Fitting an antibody to a charged protein surface

A surface covered in charged side chains poses a chemical problem for any binder. Those groups are comfortable in water, and an antibody that covers them has to replace the lost solvation with salt bridges and hydrogen bonds, while finding enough nonpolar surface to pack against. The site here, a stretch of helices and loops on a glycosyltransferase 2-like domain-containing protein from Hoylesella oralis, was such a surface.

The target sequence: MENELGTKVSVIIPVYNSEDTIGQCIESVATQTFGDIEIIVVDDGSNDRSSAVCDKMSEGDKRIIVVHQPNLGRSKARENGVKMARGEWITFVDSDDTLPPIYVRISKLIARIGR

The starting antibody Fv: VH: DVQLQESGPSLVKPSQTLSLTCSVTGDSVTNNGWSWIRKFPGNRLEYMGFVSHNGRTYYNPSLKSRISITRDTSKNQYYLDLNSVTTEDTATYYCANYYITYWGQGTLVTVSA VL: DIVLTQSPATLSVTPGNSVSLSCRASQSVYDYLHWYQQKSHESPRLLIKYATKRESGIPSRFSGSGSGTDFTLSINSVETEDFGMYFCQQRFSKVATFGGGTKLEIK

A model of the two together, with the target as the first chain:
Amino acid sequence: MENELGTKVSVIIPVYNSEDTIGQCIESVATQTFGDIEIIVVDDGSNDRSSAVCDKMSEGDKRIIVVHQPNLGRSKARENGVKMARGEWITFVDSDDTLPPIYVRISKLIARIGR
Amino acid sequence: DVQLQESGPSLVKPSQTLSLTCSVTGDSVTNNGWSWIRKFPGNRLEYMGFVSHNGRTYYNPSLKSRISITRDTSKNQYYLDLNSVTTEDTATYYCANYYITYWGQGTLVTVSA
Amino acid sequence: DIVLTQSPATLSVTPGNSVSLSCRASQSVYDYLHWYQQKSHESPRLLIKYATKRESGIPSRFSGSGSGTDFTLSINSVETEDFGMYFCQQRFSKVATFGGGTKLEIK
């Protein structure tokens, strides 16, 4: 069975002025039951405390990588996140959303079956 | 799974340095950030400080001149040094991860002449 | 520093009744407010993260509410195993802070 064979998933989180939700969002990804992930947080020129929250969380978990860019919009933030991704699989998470604990594990399994 | 265990002296004299070790198993000390937290006899908790996965430190301002948090990646341990202790530093000392979801058992340190 | 004020300091309750514990922050911490339980001779245990999200394995009788500066931990139908200390904690600032705690005791 090929599940859990060290395949790395890149989770890309574009962020703009989400100081009240971004911490919970990032933590929901960081605590997934499938742990072989990198978390690429693209701060799209936030001018609230989003940048500081993201930077603090990256200090706690080396899988969290924060990139700061000028405000270029969500599509560009996602594109820049993809360029940095090293995972075999890529998924996007909105900064105001959270993931259930087994989301990455289930999504990876479904992708392998469908492909 | 992640386990944290404090070790060090249970008795320290005033003006000495309190030094504690946290041994981490189930994860590498370089994968996460790690904290020291203490509980005073009156059941008050104080967050003392944090060392990041890349070695950067953040300290409670009330302790900034006295506290040092370091780590040894080869032993998978991190450390607390608290200088110039007084009887007010008597507390149970805990190590914890960044999310403060894993706690050590705690070790009581008494500061007494 | 962000000061968290918990009330009451002590709360006596008969098992089976429900209680609410208060935590007030000196400035907004948004939803970066967490609740911990500490029973005698045990290390603290995370109950509620981000104001409202119950940690895995925590009984459904525990719930959290609030945002900004005013937060509540509710325990519906208190059980004898629930007695002990309860602390709120904020992680919005670089250095976390804890509230002074509420002791939940029988009677």

Every structure and every statement about binding below came from computation, and none from experiment. Antibody residues are marked VH or VL and numbered sequentially along each chain, rather than by an antibody numbering scheme. Residues without a chain label belong to the target.

In the starting model, VH gripped the run from M57 to K62, with CDR-H2 gathered around E59. VL covered E19 through E27 and reached across to R49, V53 and K56. Each step made one mutation in the current lead, meaning the best design up to that point, and was judged against it.

1. The mutation VL K49Q, in the framework just before CDR-L2, brought a predicted decrease in binding. The lysine had only grazed E27 and T31, and the glutamine variant could not be placed on the target with confidence, so there were no new contacts to read. Charges act over a distance, and a lysine near the acidic E27 may have helped in a way that a neutral amide could not. The starting design remained the lead.

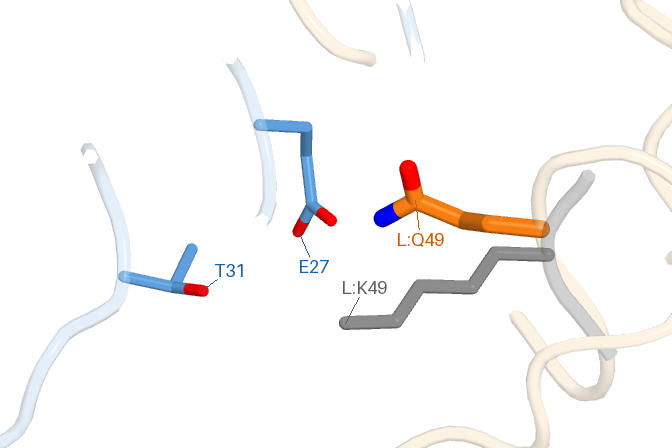
VL K49Q beside E27 and T31, with the old side chain in gray, the new one in orange and target residues in blue. The close-ups each come from a single predicted structure, whose polar contacts are dashed; a bond that most other predictions lack is treated as absent in the text.

2. Predicted binding strength for the VH Y99H variant, in CDR-H3, was far lower than for the current lead. The tyrosine had packed against E27, whereas the histidine variant gave no reliable pose. Histidine is smaller and more polar and lacks the long reach of the phenol, so it may have filled this space poorly, though that was only an inference. The tyrosine stayed.

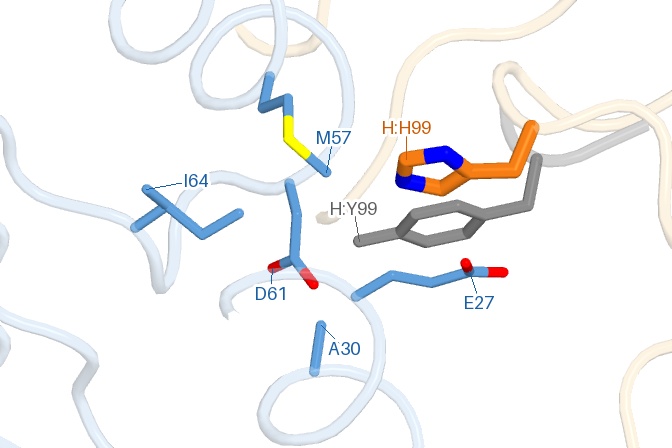
VH Y99H with target residues E27, A30, M57, D61 and I64.

3. In comparison to the current lead, the binder carrying VH S52Q showed a large loss of predicted affinity. This CDR-H2 serine had sat against E59 and hydrogen bonded to it, and with glutamine the binding arrangement became uncertain. Glutamine can also donate a hydrogen bond, but from the end of a much longer side chain. With VH F50, H53, R56 and Y58 already surrounding the same glutamate, there was probably little room for it, and the serine was retained.

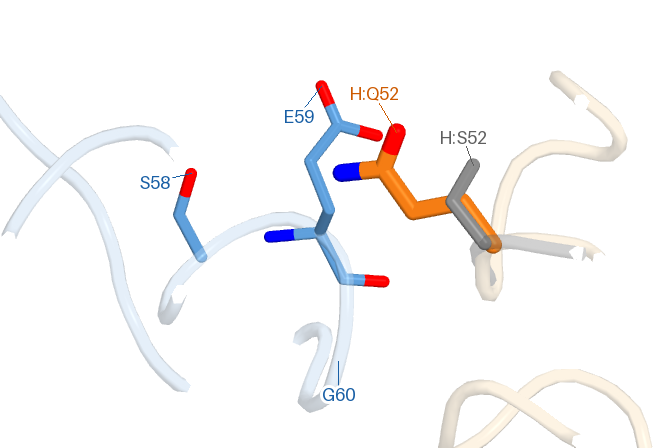
VH S52Q, laid onto the earlier design's pose, with target residues S58, E59 and G60.

4. For VL K94D, a charge reversal in CDR-L3, the predicted change in binding was a large increase. The lysine had made only glancing contact with K56, in a positively charged part of the target that also held R49. Aspartate formed a salt bridge with R49, and its backbone hydrogen bonded to K56. Trading likely repulsion for attraction was the natural explanation, and it appeared to outweigh the loss of the salt bridge between VL R91 and E27. This variant became the current lead.

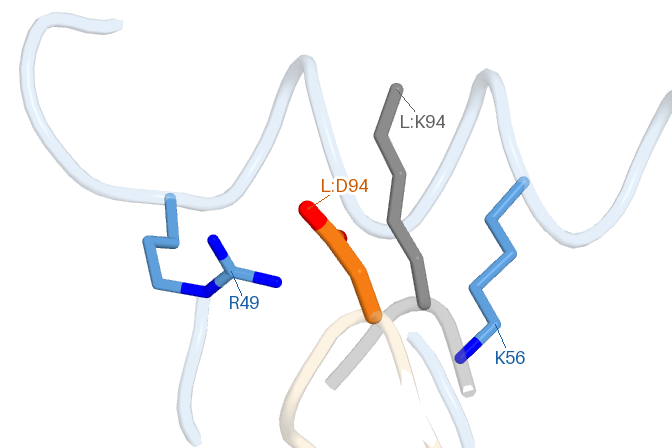
VL K94D with target residues R49 and K56.

5. The VL F92V variant, also in CDR-L3, was predicted to bind far more weakly than the current lead. The phenylalanine had packed on R49 and hydrogen bonded to it through its backbone, while valine made only a backbone hydrogen bond to K56. The contacts around it shifted too: VL Y30 now leaned on R49 and the backbone of VL R91 reached K56, but VL D94 lost its bonds to R49 and K56, and VL K53 came off Q24. A broad ring makes a good resting surface for arginine, and it may have helped hold R49 where the aspartate could pair with it. Valine was rejected.

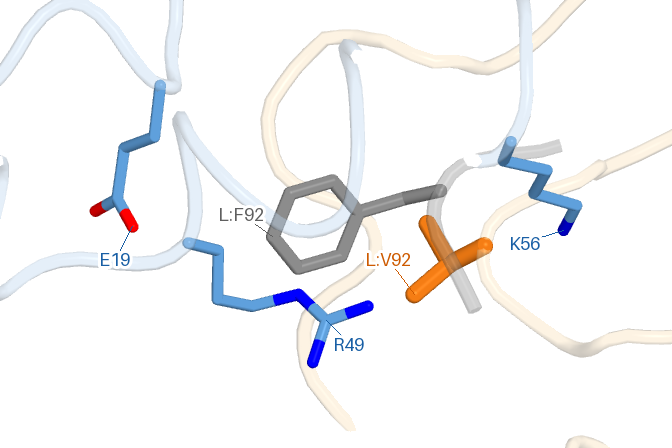
VL F92V with target residues E19, R49 and K56.

6. Compared with the current lead, the binder carrying VH Y98F in CDR-H3 showed a gain in predicted affinity. Phenylalanine packed on K56, M57 and G60 just as tyrosine had, and the neighbouring VH Y99 picked up a hydrogen bond to D61. The tyrosine hydroxyl had shown no hydrogen bond to the target, so removing it may have spared the cost of burying a polar group near the methionine. The mutation was carried forward alongside VL K94D.

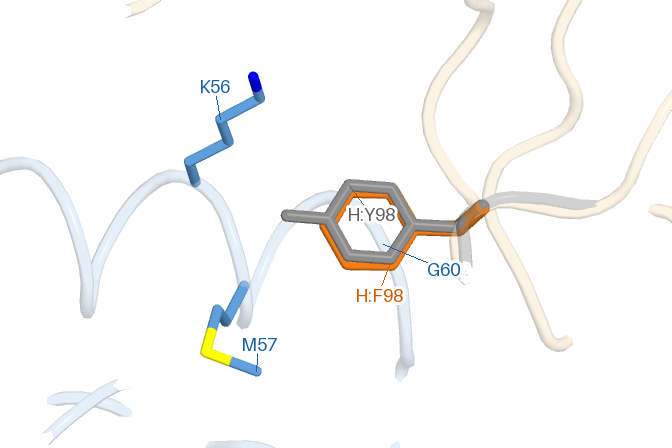
VH Y98F with target residues K56, M57 and G60.

7. The computed effect of VH G33S, in CDR-H1, was a decrease in binding. The glycine had formed a backbone-to-backbone hydrogen bond with G60. Serine instead packed on G60 and bonded to the backbone of E59, while the backbone links from VH N31 to K62 and from VH H53 to E59 disappeared, along with the bond from VH Y99 to D61. Main chains must come very close to pair, and even a small side chain seemed enough to disturb the fit. Glycine was kept.

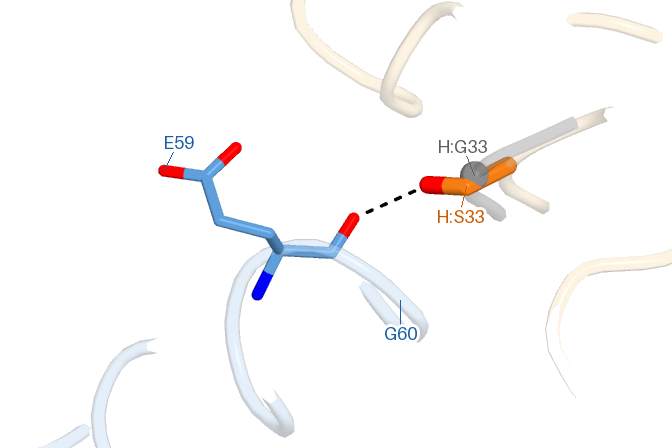
VH G33S with target residues E59 and G60.

8. Modelled binding strength for the VL Y32I variant, in CDR-L1, fell below that of the current lead. The tyrosine had hydrogen bonded to the backbone of E19 and G23 and packed on D20, G23 and V53. Isoleucine merely brushed E19 and D20, and VL Y50 also lost its hydrogen bond and packing at G23. A glycine in a helix leaves an exposed patch that suits a flat ring, and a shorter, branched side chain without a hydroxyl apparently could neither cover it nor reach the backbone. The lead was unchanged.

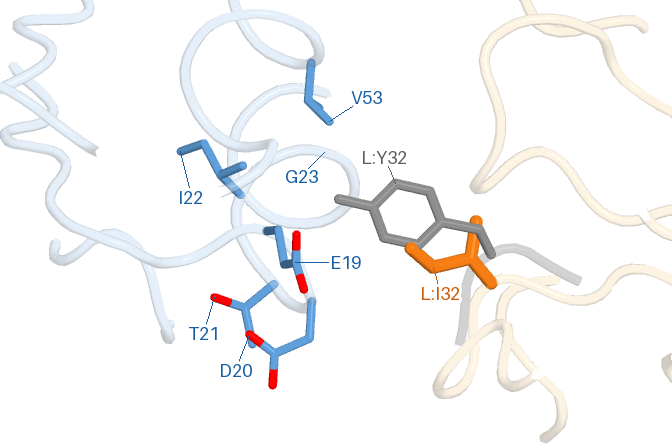
VL Y32I with target residues E19, D20, T21, I22, G23 and V53.

9. Set against the current lead, the binder carrying VL A96W in CDR-L3 gained predicted affinity. Alanine had made no lasting contact with the target, whereas tryptophan packed on K56. In addition, VH F50 now packed on that lysine and VH Y99 on D61. Lysine offers a long hydrocarbon stem as well as a charged tip, both of which can sit well against aromatic rings, so the indole probably filled unused space and completed an aromatic wall around K56. It joined the lead.

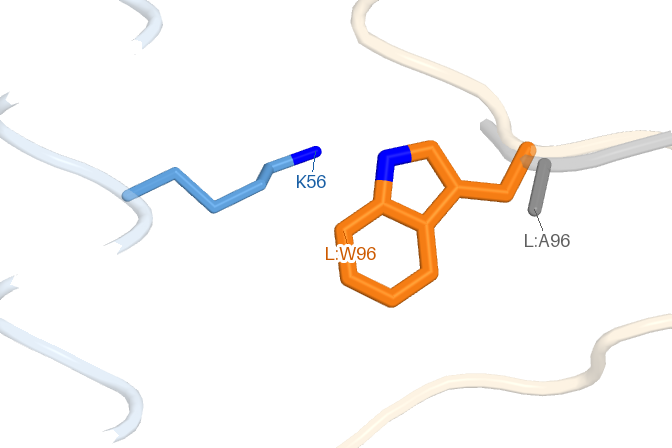
VL A96W with target residue K56.

10. The mutation VL K53I, in CDR-L2, produced no appreciable change in predicted binding. Lysine had packed on Q24, and isoleucine did the same. This suggested that the contact relied on the hydrocarbon part of the side chain and had little use for the charge. With nothing gained, the lysine stayed.

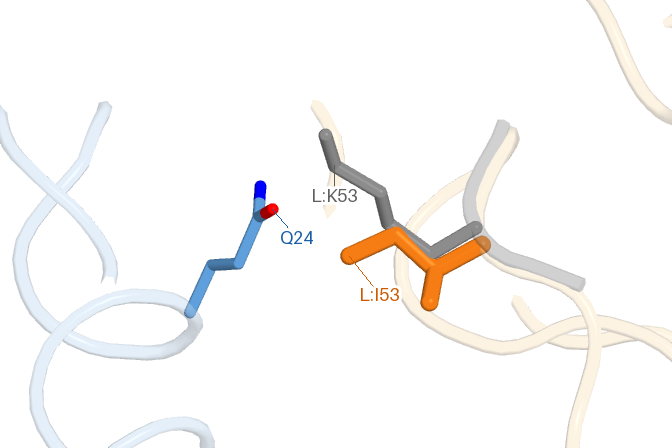
VL K53I with target residue Q24.

11. Predicted binding strength for the VH W34H variant, in CDR-H1, was about level with the current lead. Neither residue made steady contact with the target, which fitted the outcome. A tryptophan here usually points into the core of the antibody domain, so an unchanged interface said little about whether the fold would be as stable. The mutation was not adopted.

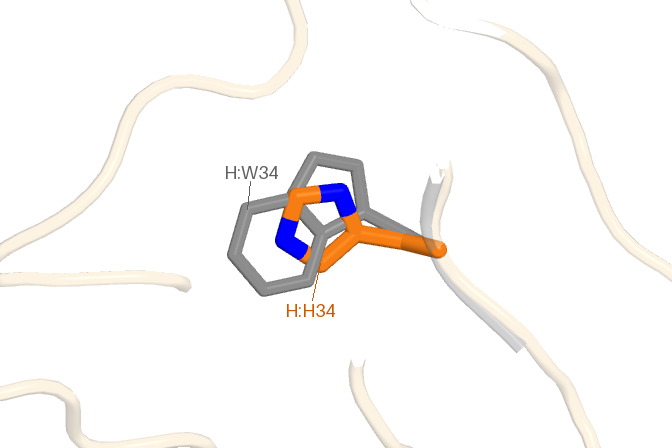
VH W34H, with no target residue close enough to be drawn.

12. Relative to the current lead, the binder carrying VH N32H in CDR-H1 showed essentially no change in predicted affinity. Asparagine had sat at the very edge of contact with G60. Histidine packed on D61, but VH Y99 lost both its packing and its hydrogen bond there. One residue seemed to take over from another at the same aspartate without net benefit, and the asparagine remained.

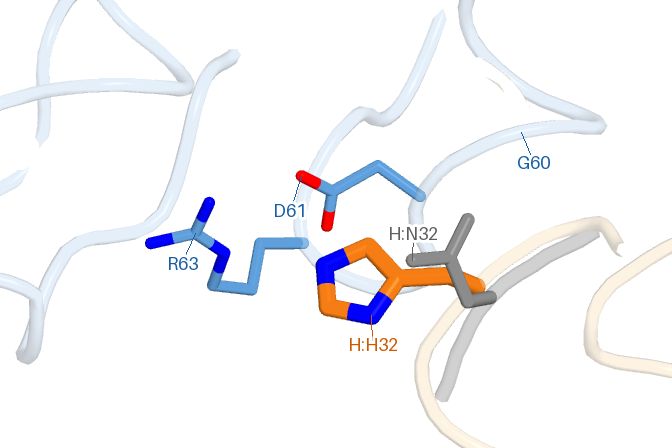
VH N32H with target residues G60, D61 and R63.

13. For VH N54R, in CDR-H2, computed binding stayed about the same. Asparagine had hardly reached E59, while arginine packed on it and formed a salt bridge. However, VH R56 lost its own salt bridge to that glutamate. The new arginine appeared to replace an ion pair rather than add one, so the lead was left as it was.

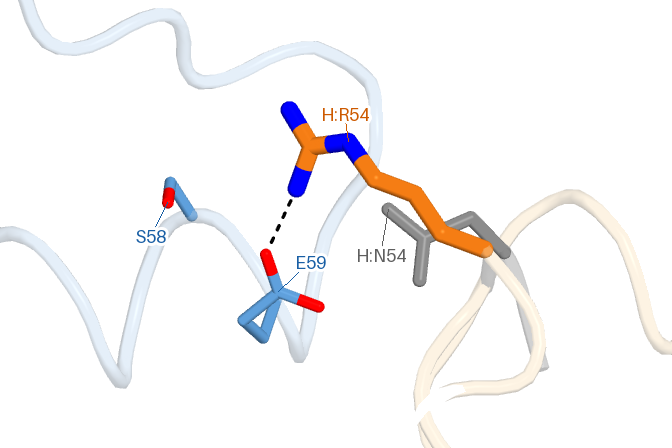
VH N54R with target residues S58 and E59.

14. The VL Y32V variant, back in CDR-L1, had a lower predicted binding strength than the current lead. Tyrosine had bonded to the backbone of E19 and G23 and packed on E19, D20, G23 and V53, but valine kept no steady contact at all. As with isoleucine, hydrophobic character alone did not seem to substitute for the reach, flat face and hydroxyl of tyrosine. Valine was discarded.

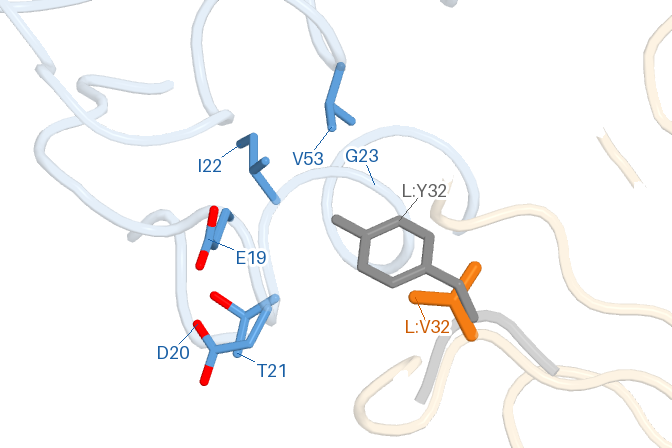
VL Y32V with target residues E19, D20, T21, I22, G23 and V53.

15. In comparison to the current lead, the binder carrying VL F92W in CDR-L3 showed about the same predicted affinity. Tryptophan reproduced the phenylalanine's packing on E19 and R49 and its backbone hydrogen bond to R49, although VH F98 slipped off K56. Read together with the valine result, this suggested that the position needed a large flat side chain but had no use for extra ring area. Phenylalanine was retained.

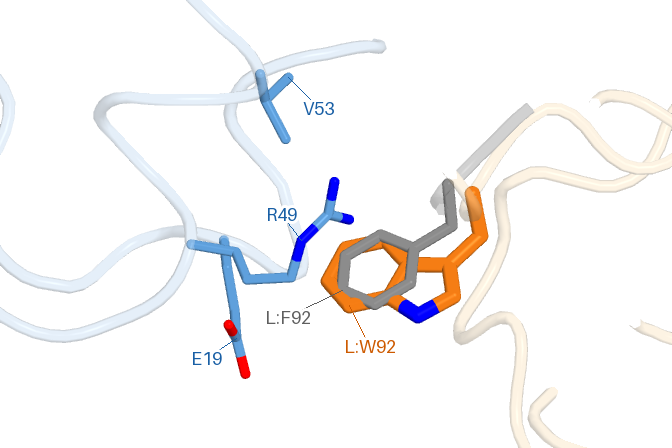
VL F92W with target residues E19, R49 and V53.

The best design overall was the lead from step 9, which combined VL K94D, VH Y98F and VL A96W. It was predicted to bind far better than the starting antibody, and its interface was modelled with confidence.

Its sequence: VH: DVQLQESGPSLVKPSQTLSLTCSVTGDSVTNNGWSWIRKFPGNRLEYMGFVSHNGRTYYNPSLKSRISITRDTSKNQYYLDLNSVTTEDTATYYCANFYITYWGQGTLVTVSA VL: DIVLTQSPATLSVTPGNSVSLSCRASQSVYDYLHWYQQKSHESPRLLIKYATKRESGIPSRFSGSGSGTDFTLSINSVETEDFGMYFCQQRFSDVWTFGGGTKLEIK

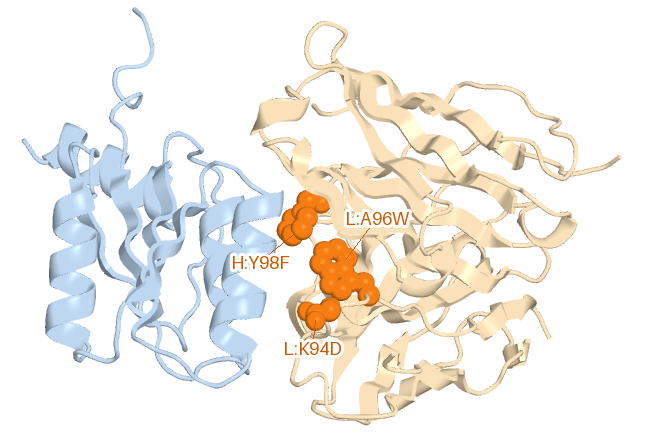
The whole final complex, with the target in pale blue, the binder in pale orange and the side chains that differ from the start as orange spheres.

At the target's basic patch, the predictions favored an acid backed by aromatic rings: aspartate at VL 94 to pair with R49, phenylalanine or tryptophan at VL 92 to pack on it, and tryptophan at VL 96 against K56. Phenylalanine was preferred to tyrosine at VH 98, over M57 and G60. Tyrosine was favored at VL 32, where it met the backbone of E19 and G23, and at VH 99, between E27 and D61. Around E59 and G60 the preference was for small residues, serine at VH 52 and glycine at VH 33, which appeared to let the main chains meet.

The predictions went against adding bulk at those tight VH positions, replacing the rings at VL 32 and VL 92 with branched aliphatic residues, and putting histidine at VH 99. They also disfavored a lysine at VL 94 and the swap of lysine for glutamine at VL 49, near E27. Offering E59 or D61 another partner brought no predicted benefit when it displaced the one already there.